Mutations in a nanobody designed against ribosomal protein bS20

The target is bS20, a protein of the bacterial small ribosomal subunit. The site is a largely helical surface rich in lysine and arginine. All structures and binding outcomes here come from computation, and none has been measured.

Target sequence: MPHHKSAEKRVKTNEQRRQRNVAAKSRLRHALKTVRGATTRAQAEAAYREAVSVLDRTASKGIIKRETADRHKARLALFCQKLPS

Starting nanobody: QVQLQESGGGLVQAGGSLRLSCAASGRPLSDLVIAWFRQTPGKEREFVAAIDAGFGLTLYADSVKGRLTISRGNAKNTVSLQMNVLKPDDTAVYYCAAEDPDSILDEAYWGQGTQVTVSS

This is the structural model for those sequences.
Amino acid sequence: MPHHKSAEKRVKTNEQRRQRNVAAKSRLRHALKTVRGATTRAQAEAAYREAVSVLDRTASKGIIKRETADRHKARLALFCQKLPS
Amino acid sequence: QVQLQESGGGLVQAGGSLRLSCAASGRPLSDLVIAWFRQTPGKEREFVAAIDAGFGLTLYADSVKGRLTISRGNAKNTVSLQMNVLKPDDTAVYYCAAEDPDSILDEAYWGQGTQVTVSS
């Protein structure tokens, strides 16, 4: 039965990976929107810390490239600088 | 749609200077965040610096603070990266990337890259 279980496990693992990637990108999108929805620098910076955490975890899982995570971090940091203190 | 072209790379001695340029077309710079990344073989692209040209705000990686300056370039719709006191560790292909500051999760537009080689 090992060969049948190996094939079945591979199919289940591929679907689980796809579902995890969709969920991870949804969490990432929400975290980025929370930063951009802030109206003060303090609110944005608090949301930014959470967004950095989500970006780092998403990159560590291989769901996005590290350079993509770094791009978003830079973009959001600049966004925070635009807001009033 | 944005297209980017880097220029200004070359060979330079340690302690020397180079000025890289990133020419953007398709959108005005005031609509864009331009970032510089660099990459050595076998490694991921590393963030160097970014500018929000419309707001004049800049951000630098800690590894380059005080040595590199990102600004609007002299030529129309360009960004400049002035690189001073270059070290062999600065040897890399340098890429500029453009993003719409209003987008979420959009892919970046990338240039083709320009090689910077710093000899000791």

Numbering is sequential along each chain. At the start, the binder's framework residues F37, R45 and F47 cover target E67, D70, R71 and A74. CDR2 lies against target A74, L78, Q81 and K82, while CDR3 reaches L28, R29, L32, K33, R71 and R75. Each variant is made from, and compared with, the best design so far, called the working design.

For D52T+L105F+A108G, the predicted outcome is a large loss of affinity. Beforehand, binder D52 forms a salt bridge with target K82, while binder L105 packs against target L28 and R29, and binder A108 against target R71. The variant has no reliable pose, and the loss cannot be assigned to any one mutation.

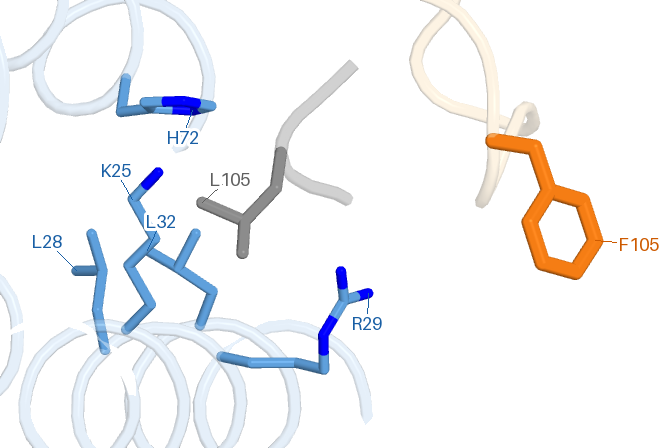
L105F overlaid on the earlier pose near target K25, L28, R29, L32 and H72, with the old side chain gray, the new one orange and target residues blue. The close-ups each come from a single predicted structure, whose polar contacts are dashed; the text goes by what most predictions agree on, which may be fewer bonds.

By the model's reckoning, L105I is a stronger binder than the working design. This CDR3 residue keeps its contacts with target L28 and R29, adds K25, and makes a backbone hydrogen bond to H72. Isoleucine is similarly hydrophobic but branches nearer the backbone, which may seat the loop better. L105I is carried forward.

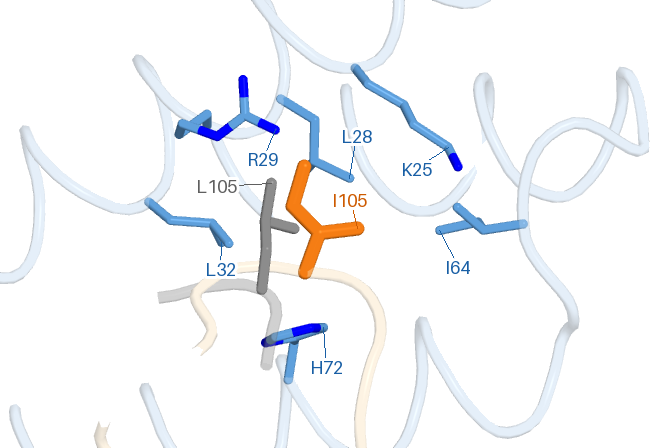
L105I with target K25, L28, R29 and H72.

In simulations of the complex, A97Y is predicted to bind far less favorably. Binder A97, at the base of CDR3, only grazes target R71, and the tyrosine variant yields no dependable pose. There is probably too little room for an aromatic ring.

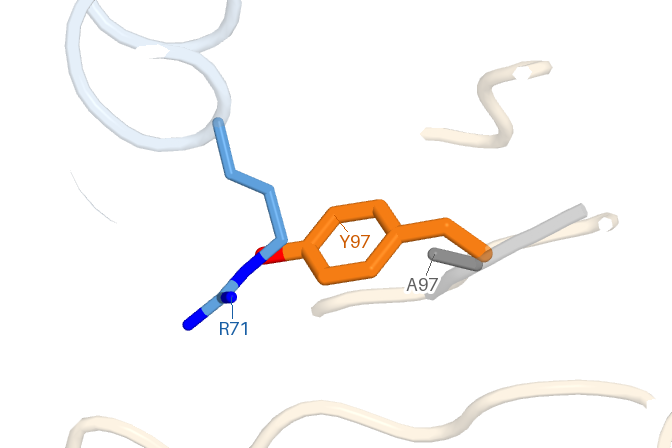
A97Y overlaid on the earlier pose beside target R71.

With I105N, predicted binding is diminished. Asparagine hydrogen-bonds to target K25 but gives up isoleucine's packing and its backbone bond to H72. Binder S103, I104 and D106 pick up contacts with target H72, L28 and K65, respectively, while the salt bridges from binder E99 to target R75 and binder D106 to target K25 disappear. A polar group seems a poor substitute for hydrophobic packing here.

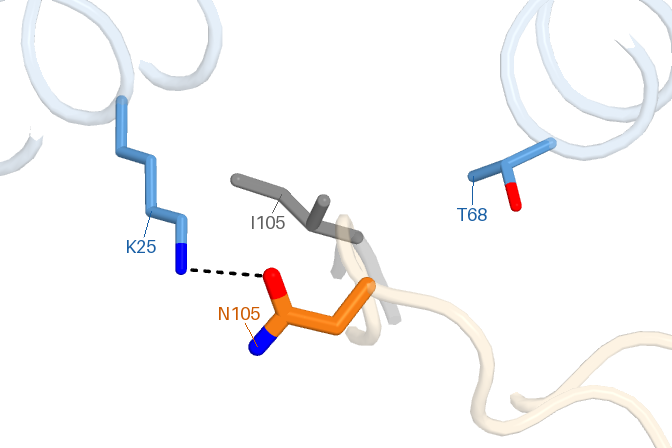
I105N near target K25 and T68, with the old binder overlaid on the new pose.

When the binder is altered by V33T+A50L+L59I, its modelled grip is greatly loosened. V33 in CDR1 lightly touches target R75 and L78. In CDR2, A50 skims target A74 and L78, and L59 rests on both. The variant cannot be placed with confidence, so added polarity, added bulk and altered branching all remain possible causes.

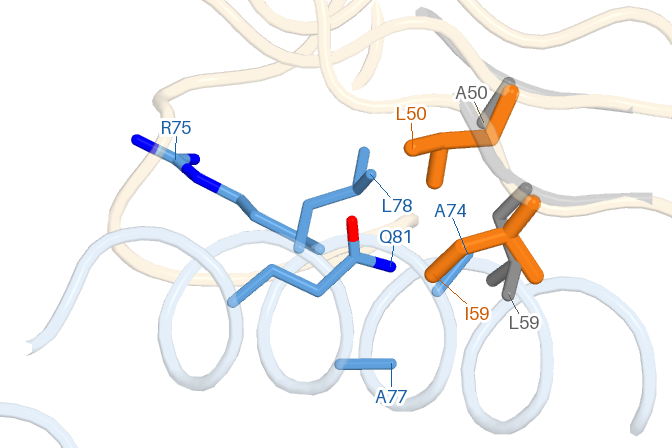
L59I and A50L overlaid on the earlier pose near target A74, R75 and L78.

With V33F+E99Y+P101G, binding is expected to fall sharply. Binder E99 loses the charge that pairs with target R71 and R75, a large ring replaces V33 beside target R75 and L78, and glycine may loosen CDR3 at P101, which has no lasting target contact. No credible pose emerges, and these effects cannot be separated.

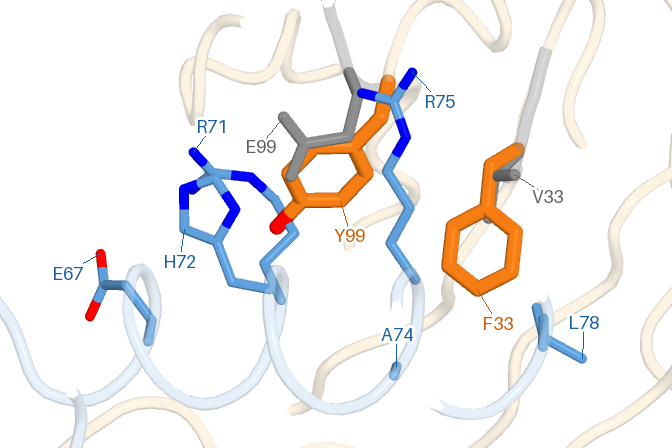
E99Y and V33F overlaid on the earlier pose near target R71, R75 and L78.

For D52G+D100P+I104L, the prediction is a large drop in affinity. Binder D52 gives up its salt bridge to target K82, whereas binder D100 and I104 have no consistent target contact in the working design. Glycine and proline could disturb the loops, but without a reliable pose the cause stays open.

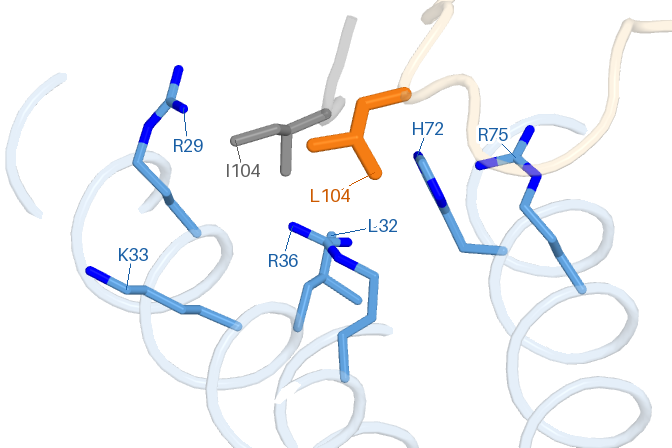
I104L with target R29, L32, K33 and R36.

The model rates A50L alone a much weaker binder, with no settled pose. The alanine lies just within reach of target A74 and L78, and leucine probably crowds that space. This mutation could be enough to account for the result of V33T+A50L+L59I, though that does not clear its partners.

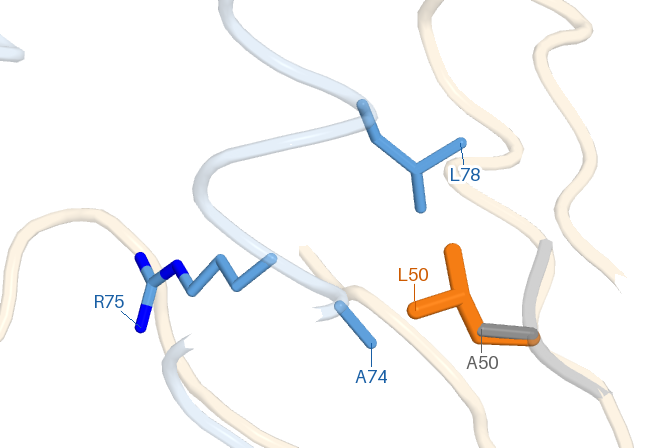
A50L overlaid on the earlier pose near target A74, R75 and L78.

In the simulated complex, P101E is predicted to bind more favorably. The proline has no persistent target contact, while the glutamate just reaches target R75, and binder I105 gains a backbone hydrogen bond to target R71. Negative charge near the arginines or a freer CDR3 backbone may explain the gain. P101E joins L105I in the working design.

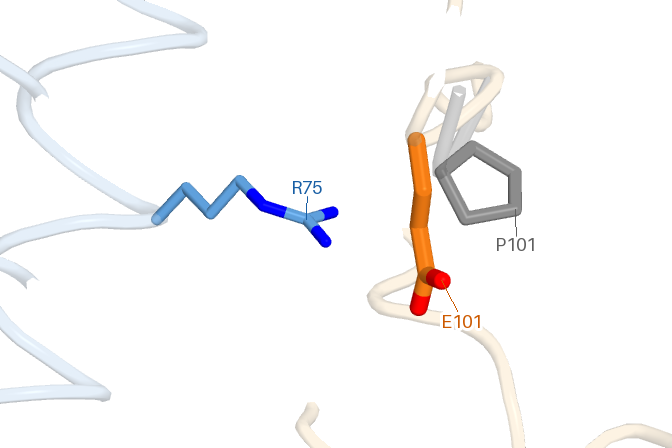
P101E beside target R75.

E99D leaves predicted binding essentially unaffected. In the current working design, binder E99 packs and pairs with target R75, and the shorter aspartate does so with both R71 and R75. The added salt bridge brings no clear benefit, and the mutation is not adopted on its own.

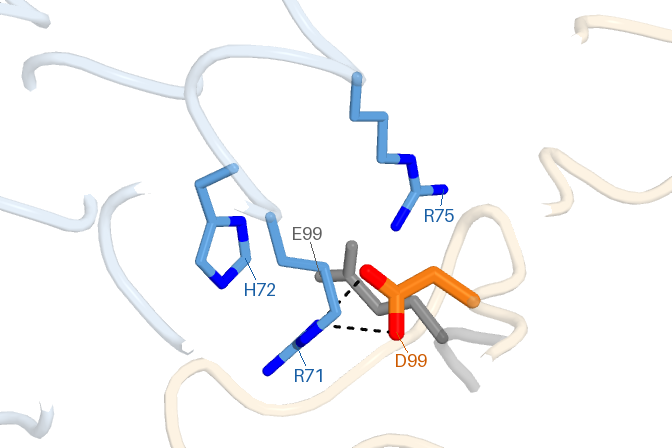
E99D with target R71, H72 and R75.

E99D+D102N+I104A tightens the binder's modelled grip. Where E99 engages target R75, D99 forms salt bridges with R71 and R75 and a backbone hydrogen bond to R75. Binder positions 102 and 104 make no stable target contact before or after. Since E99D alone is neutral, the gain appears to need at least one of the other mutations, perhaps through loop shape, though the contacts do not show how. All three are carried forward.

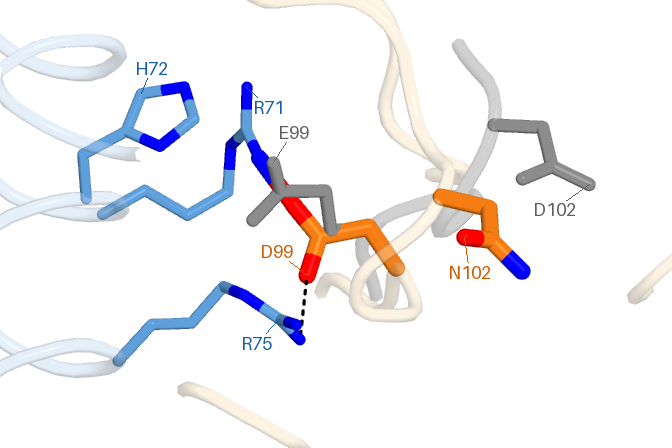
E99D and D102N near target R71, H72 and R75.

With F55Q, binding is expected to stay level. Glutamine lies against target K82 as phenylalanine does, suggesting that this CDR2 position does not need an aromatic ring. F55 is retained.

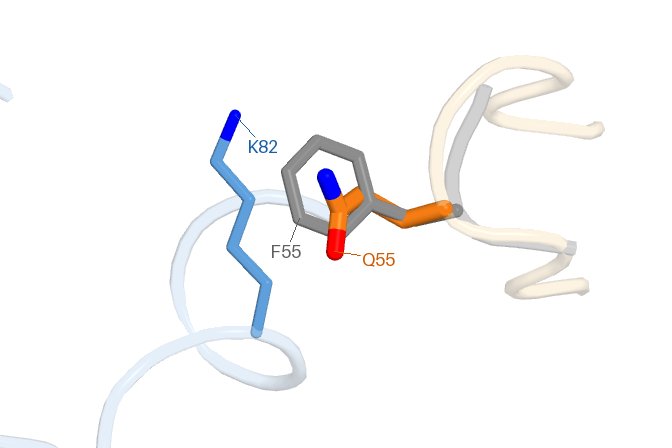
F55Q beside target K82.

For D106E, the predicted outcome is no appreciable change in affinity. The longer CDR3 side chain trades a salt bridge with target K25 for packing against I64 and a hydrogen bond to T68. The exchange appears even, and D106 stays.

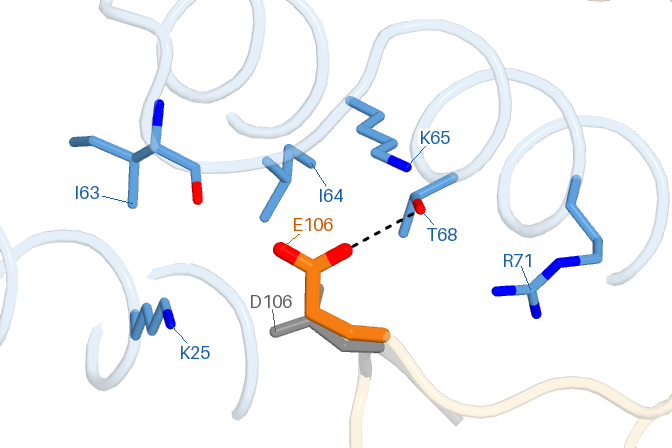
D106E with target K25, I64 and T68.

By the model's estimate, L59Y is about as good a binder as the working design. Leucine now rests on target A74, whereas tyrosine also covers A77 and L78 and binder V33 gains contact with target L78. The ring fits, but the broader contact brings no evident advantage, and L59 is kept.

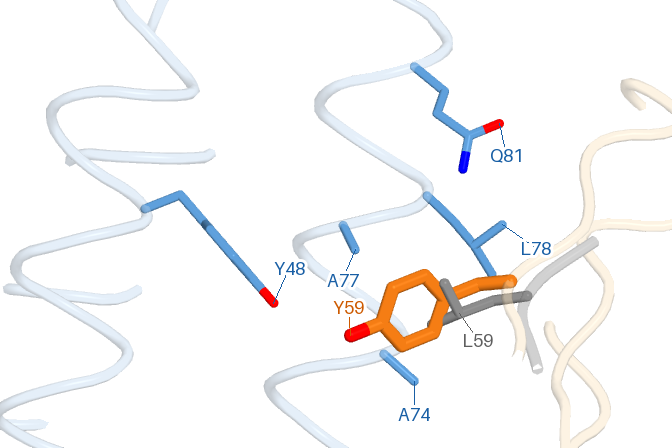
L59Y with target A74, A77 and L78.

In simulation, E107W is predicted to bind much less favorably and finds no trustworthy pose. Binder E107 in CDR3 only brushes target R71, so lost direct contact hardly explains the result. The bulky ring, or the removal of negative charge near a basic surface, may be responsible.

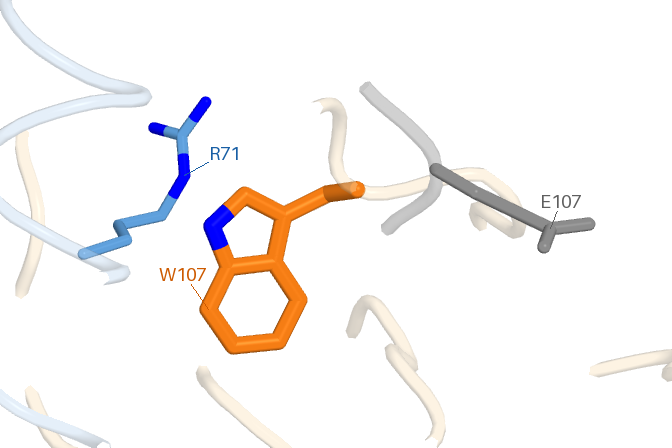
E107W overlaid on the earlier pose beside target R71.

Computed binding is about the same with D52L. Leucine replaces the salt bridge to target K82 with packing against L78 and K82, and binder D99 loses its backbone bond to target R75. Nonpolar contact apparently compensates, so the salt bridge looks dispensable. D52 stays.

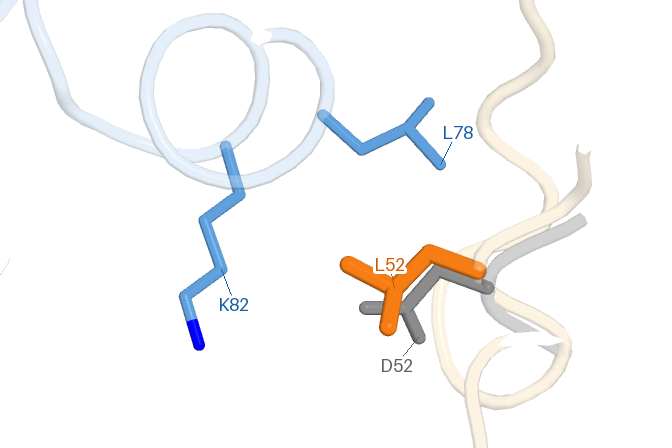
D52L with target L78 and K82.

D100E keeps the modelled grip much as it is. Binder position 100 goes from a marginal contact with target R75 to a backbone hydrogen bond, while binder D99 loses its salt bridge to the same arginine. The changes may offset each other, and the mutation is not adopted.

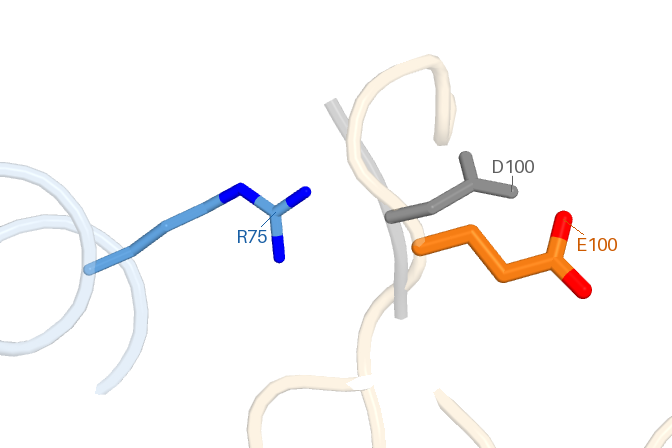
D100E beside target R75.

With D52E, binding is expected to remain about level. Glutamate keeps the charge but, like leucine, packs against target L78 and K82 in place of the salt bridge. This suggests that either mode of contact serves, and the working design is unchanged.

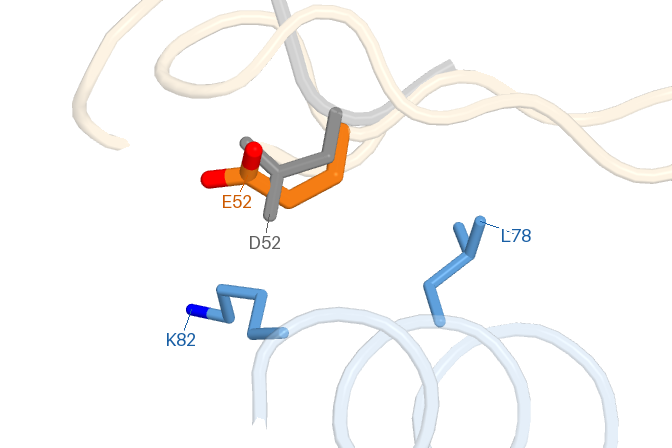
D52E with target L78 and K82.

The best design overall is E99D+P101E+D102N+I104A+L105I, with every mutation in CDR3. It is predicted to bind far better than the starting nanobody, although confidence in its interface is only moderate.

Final nanobody: QVQLQESGGGLVQAGGSLRLSCAASGRPLSDLVIAWFRQTPGKEREFVAAIDAGFGLTLYADSVKGRLTISRGNAKNTVSLQMNVLKPDDTAVYYCAADDENSAIDEAYWGQGTQVTVSS

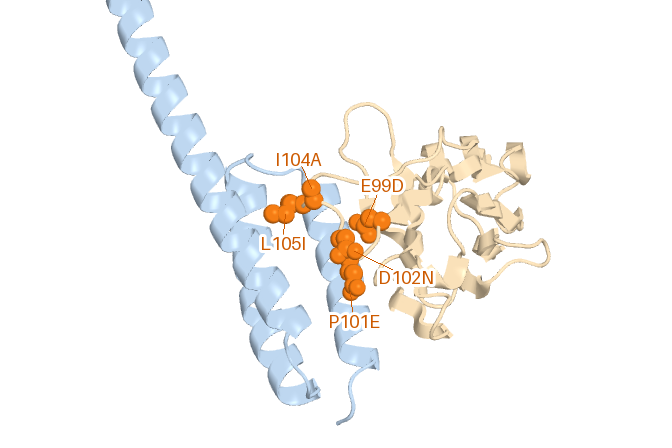
The final complex, with the target pale blue, the binder pale orange and side chains that differ from the start as orange spheres.

The predictions favor a binder whose CDR3 combines hydrophobic packing with negative charge. At binder position 105, isoleucine against target K25, L28 and R29 is preferred to leucine or asparagine, and its backbone bonds to R71 and H72. Facing target R71 and R75, the favored loop has an acid at 99 and glutamate at 101, with N102 and A104 supported only as a set with D99. Binder F37, R45, F47 and L57 also carry the interface, but their alternatives are untested.

Other binder positions look more permissive. In the models, 52 accepts aspartate, glutamate or leucine near target K82, 55 accepts phenylalanine or glutamine, 59 accepts leucine or tyrosine over target A74, and 100 and 106 accept either acid. Extra contacts alone do not guarantee better predicted binding. The changes to avoid are asparagine at 105 and bulky replacements for A50, A97 or E107, which touch the target only lightly yet show large predicted losses when enlarged.